The target is Spx, a regulatory protein from Lentilactobacillus, and the sequence used may be one domain of it: MKVNLLSTPSCTSCRKAKQWLIDHNVEFVERNIFANPLSEQELKQIFMLSEGGTDDVISTRSFVFDQCKDKMSSMTISQVISLLAIHPELIRRPILMDSKRIEFGFNEDEIRCFLPRVTRKCELEQMVREAL
The starting binder is a nanobody, numbered here sequentially from its first residue: QVQLQESGGGLVQAGGSLRLSCAASGTTYRFFVMGWYRQAPGKERELVAGILRDGDATYADSVKSRFTISRDNAKNTVYLQMNSLKPEDTAVYYCAAALGRGRGGAYWGQGTQVTVSS
Every structure and every binding effect below was computed, not measured, and any of them could be wrong.

Trial 1 was the substitution T58->R, made on the starting design, which was the first current lead. Log: T58->R against the current lead, predicted far worse. T58 sits in CDR2, the nanobody's second binding loop, and had packed against the target's L124, E125 and V128, on a helix near the end of the chain. With R58 the prediction gave no trustworthy placement, so no new contacts can be read. One inference is that a long, charged side chain fitted poorly beside L124 and V128, even with the acidic E125 close by. The lead stayed as it was.

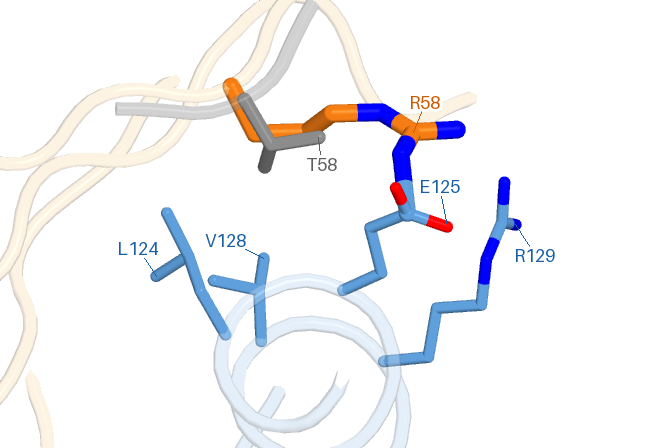
Close-up of T58->R, with the old side chain in gray, the new one in orange and the target's L124, E125, V128 and R129 in blue. Throughout, dashed lines are the polar contacts of just the one model drawn; the text counts only contacts that most of the models share.

Trial 2 was L52->M, also in CDR2. Taken alone, the L52->M variant was predicted to bind the target far less tightly than the current lead. L52 had packed against the target's L124; with M52 the complex could not be placed with confidence. Both side chains are nonpolar and similar in size, so the contacts do not explain so large a loss. The lead was kept.

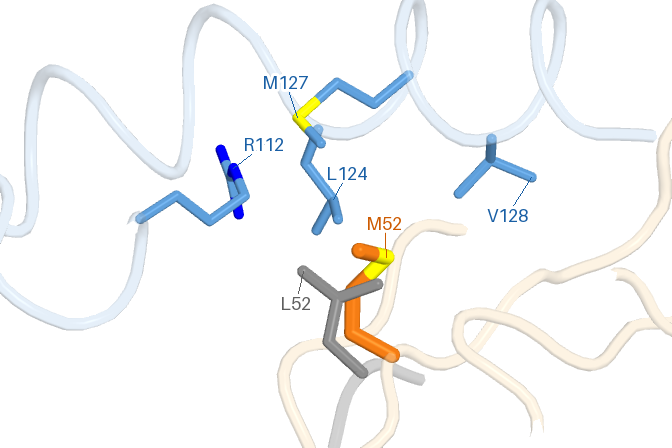
Close-up of L52->M, with the target's R112, L124, M127 and V128.

Trial 3 was F32->M, in CDR1, the first binding loop. The F32->M variant was expected to bind the target less tightly than the current lead, a plain loss and not a large one. F32 had packed against the target's D109, E110 and M127, and M32 still touched all three. Two neighbors even gained contacts: V33 with A131, and L52 with M127. The likeliest reason is the loss of the aromatic ring, since M is also nonpolar. The lead did not change.

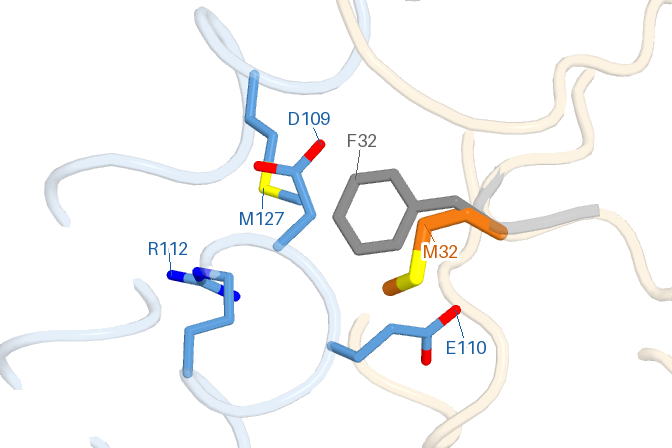
Close-up of F32->M, with the target's D109, E110, R112 and M127.

Trial 4 was D56->S, in CDR2. Log: D56->S against the current lead, predicted far worse. D56 had formed a salt bridge with the target's R120 and packed against L124. S56 left no reliable pose to inspect. S carries no charge, so it could not have replaced the salt bridge, which probably accounts for much of the loss. The lead stood.

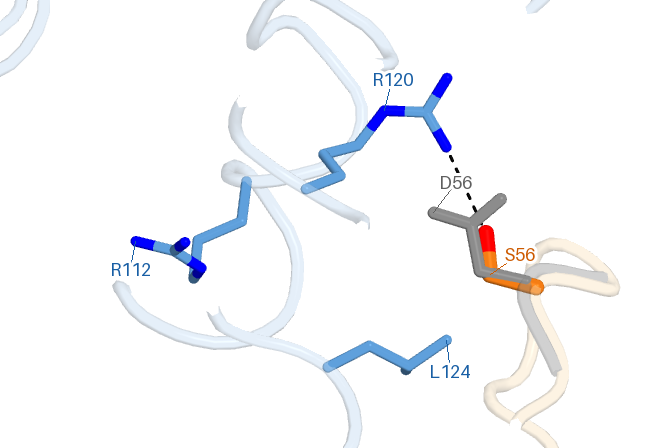
Close-up of D56->S, with the target's R112, R120 and L124.

Trial 5 was R101->Y, in CDR3, the third binding loop. Taken alone, the R101->Y variant was predicted to bind the target far less tightly than the current lead. R101 had been one of the busiest residues in the interface. It made salt bridges with the target's D109 and E130, its backbone hydrogen-bonded to D109, and it packed against M127, E130 and A131. With Y101 the prediction no longer held a confident arrangement. Y is large enough to pack but has no positive charge to offer two acidic residues, a plausible cause. The lead was unchanged.

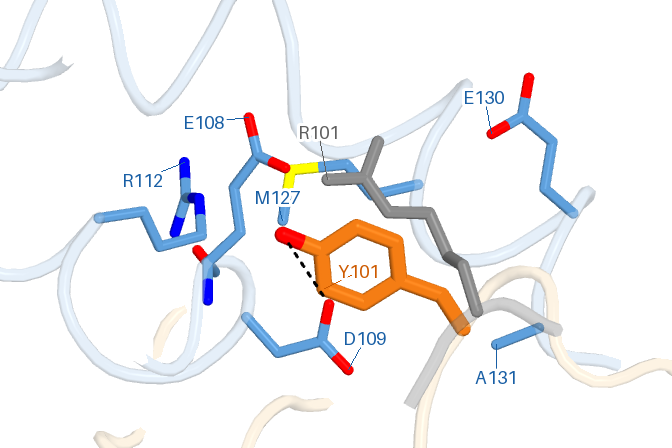
Close-up of R101->Y, with the target's E108, D109, R112, M127, E130 and A131.

Trial 6 was F32->K, a second substitution at the CDR1 position of trial 3. The F32->K variant was expected to bind the target far less tightly than the current lead. F32 had packed against D109, E110 and M127, while K32 gave no dependable pose. Two of those three target residues are acidic, so a positive charge might have looked attractive. The prediction suggests that the nonpolar bulk of F mattered more. The lead remained the starting design.

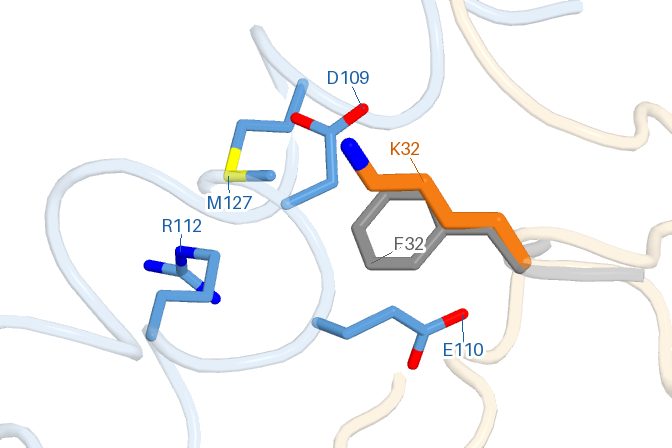
Close-up of F32->K, with the variant laid onto the earlier design's pose and the target's D109, E110, R112 and M127.

Trial 7 was D54->R, in CDR2. Log: D54->R against the current lead, predicted better. D54 had only packed against the target's C113. R54 kept that contact and added packing on R101 and E103 of the target, a salt bridge with E103 and a side-chain hydrogen bond to the backbone of I102. L52 also picked up a contact with M127. The likely reason is charge: a negative side chain near the target's acidic E103 gave way to a positive one. D54->R was carried forward, and the design bearing R54 became the current lead.

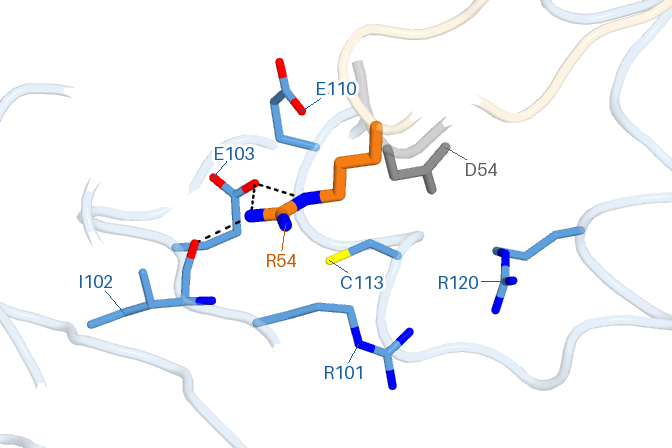
Close-up of D54->R, with the target's R101, I102, E103, E110, C113 and R120.

Trial 8 was R30->Y, in CDR1, made on the lead with R54. Taken alone, the R30->Y variant was predicted to bind the target far less tightly than the current lead. R30 had formed salt bridges with the target's E51 and D56, away from the C-terminal helix. Y30 yielded no confident placement. As Y is uncharged, it could not have kept either salt bridge, which may be what cost the design. The lead was retained.

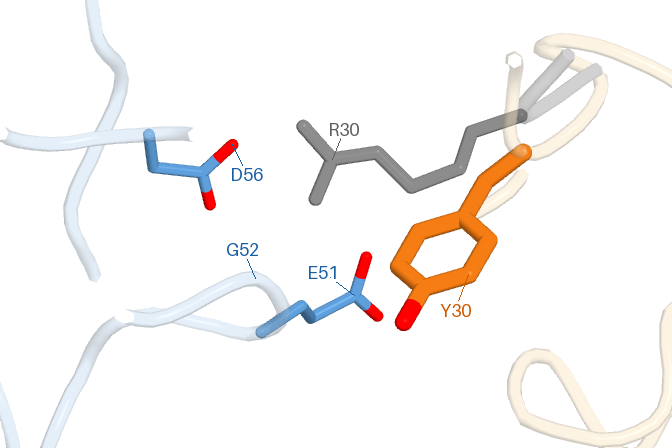
Close-up of R30->Y, with the variant laid onto the earlier design's pose and the target's E51, G52 and D56.

Trial 9 was D56->S again, this time with R54 in place. The D56->S variant was expected to bind the target far less tightly than the current lead. Once more the binder's D56 had paired with the target's R120 and packed against L124, and once more S56 left no pose worth reading. The new arginine at position 54 evidently did not make up for the missing negative charge at 56. The lead held.

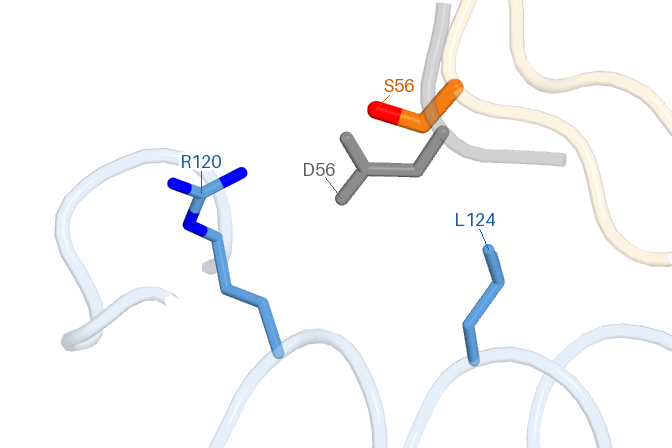
Close-up of D56->S on the lead carrying R54, with the target's R120 and L124.

Trial 10 was F32->Y, the third substitution at this CDR1 position. Log: F32->Y against the current lead, predicted far worse. Y32 kept the packing on D109, E110 and M127 and added a side-chain hydrogen bond to the backbone of D109. Elsewhere, L52 lost its contact with M127 and R54 lost its packing on E103. Those small losses hardly explain the size of the drop. The added polar hydroxyl may have been unwelcome, but that is only a guess. The lead was not replaced.

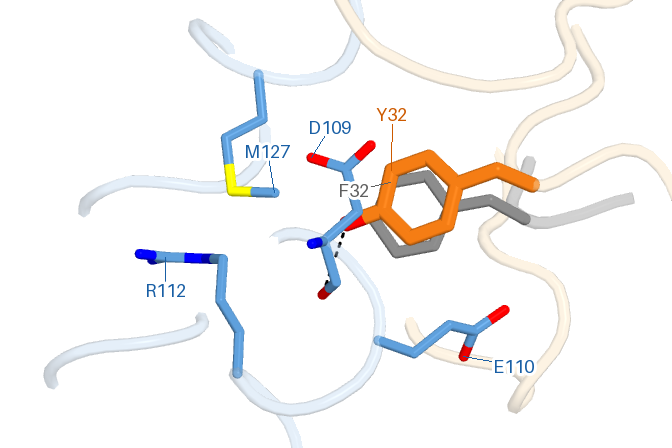
Close-up of F32->Y, with the target's D109, E110, R112 and M127.

Trial 11 was T58->Y, at the CDR2 position of trial 1. Taken alone, the T58->Y variant was predicted to bind the target more tightly than the current lead. T58 had packed against L124, E125 and V128. Y58 gave up the V128 contact, kept the other two and hydrogen-bonded to E125. R54 gained a salt bridge with the target's E110, while L52 lost its contact with M127. A plausible reason is that the larger aromatic side chain covered L124 and E125 better than the small T. T58->Y was carried forward, so the lead now held R54 and Y58.

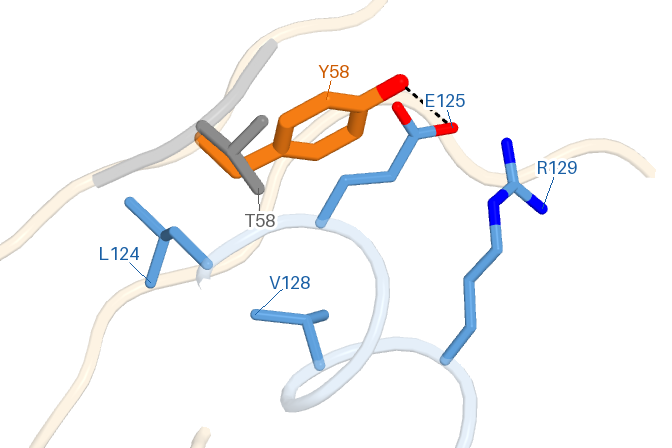
Close-up of T58->Y, with the target's L124, E125, V128 and R129.

Trial 12 was R53->S, in CDR2. The R53->S variant was expected to bind the target far less tightly than the current lead. R53 had made salt bridges with three acidic target residues, E51, E103 and E110. S53 managed only a hydrogen bond to E110. R30 also lost its salt bridge with D56 of the target, and F32 its packing on E110. Losing a positive charge amid three negative ones is the probable cause. The lead stayed in place.

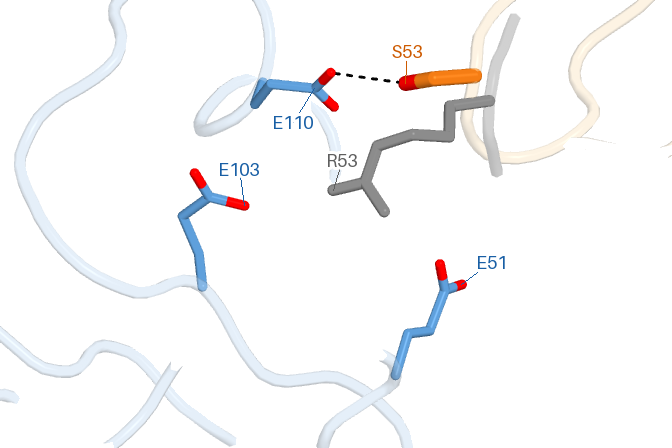
Close-up of R53->S, with the target's E51, E103 and E110.

Trial 13 was D56->A, at the CDR2 position already tried twice with S. Log: D56->A against the current lead, predicted far worse. Here the pose could be read: A56 still packed against L124, but the salt bridge with R120 was gone. That points to the charge pairing, more than the packing, as what D56 contributed. The lead was left alone.

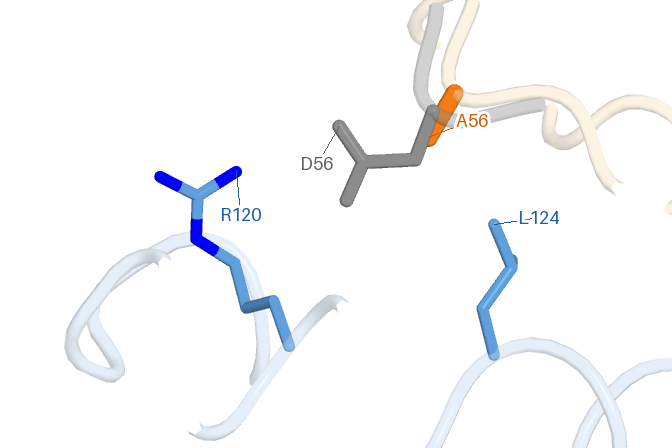
Close-up of D56->A, with the target's R120 and L124.

Trial 14 was R103->K, in CDR3. Taken alone, the R103->K variant was predicted to bind the target more tightly than the current lead. R103 had sat at the edge of the interface, in only light contact with the target's N107 and D109. K103 was in light contact with D109 alone. The positive charge was kept, but the contacts do not explain the gain. R103->K was carried forward, giving a lead with R54, Y58 and K103.

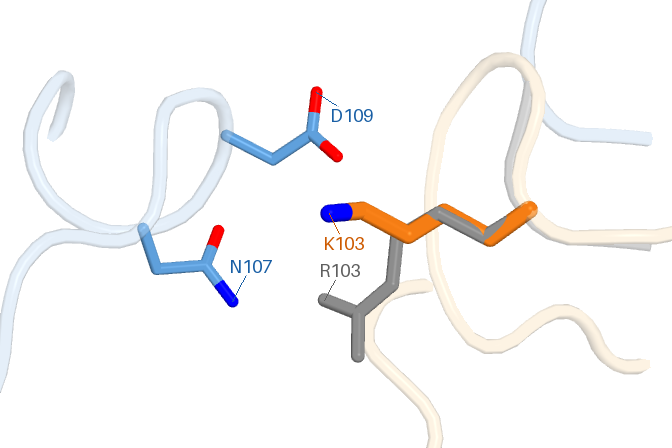
Close-up of R103->K, with the target's N107 and D109.

Trial 15 was Y58->W, replacing the tyrosine brought in by trial 11. The Y58->W variant was expected to bind the target about as well as the current lead. W58 still packed against L124 and E125 but lost the hydrogen bond to E125. Y37, a framework residue, gained a hydrogen bond to the backbone of L132, and A96 lost its packing on L132. Either large aromatic side chain seems to suit this spot, with the hydrogen bond perhaps dispensable. The lead was kept.

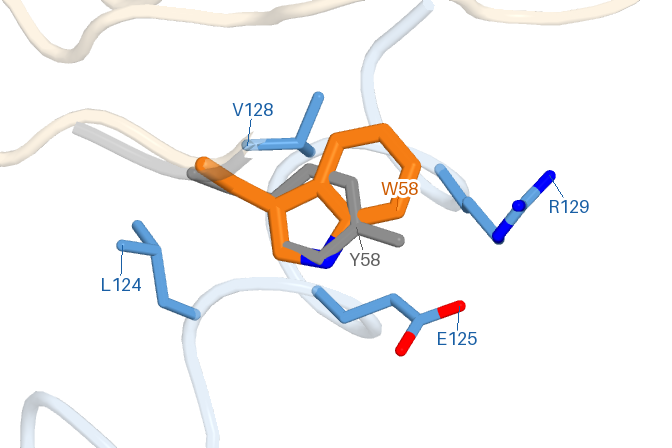
Close-up of Y58->W, with the target's L124, E125, V128 and R129.

The best design overall was therefore the lead from trial 14, which carried D54->R, T58->Y and R103->K and was predicted to bind far better than the starting design: QVQLQESGGGLVQAGGSLRLSCAASGTTYRFFVMGWYRQAPGKERELVAGILRRGDAYYADSVKSRFTISRDNAKNTVYLQMNSLKPEDTAVYYCAAALGRGKGGAYWGQGTQVTVSS

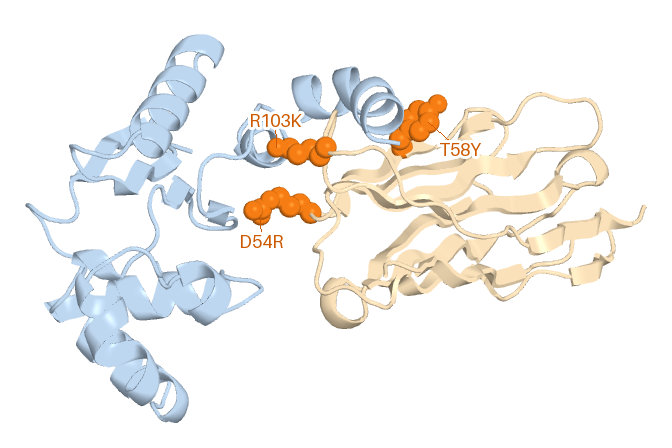
The whole final complex, with the target in pale blue, the binder in pale orange and the side chains that differ from the start as orange spheres.

What the predictions favor on this target is, first, positive charge facing its acidic residues. R30 pairs with E51 and D56, R53 with E51, E103 and E110, R54 with E103 and E110, and R101 with D109 and E130. Uncharged replacements at 30, 53 and 101 were each predicted to cost a great deal, and a negative residue at 54 was the weaker choice. The binder's D56 is the reverse case: it should stay negative to pair with the target's R120, since S failed twice in the predictions and A once.

Position 32 favors F. M was the mildest loss, while K and Y were much worse, so charge or added polarity there looks risky. Position 58 favors a large aromatic, Y or W about equally, and R is best avoided. L52 is best left alone, although the reason is unclear. K at 103 was predicted to help, also without a clear reason.

V33, Y37, L47, A96, A98 and A106 pack along the target's C-terminal stretch, from V128 to L132, but none was varied, so their importance remains untested.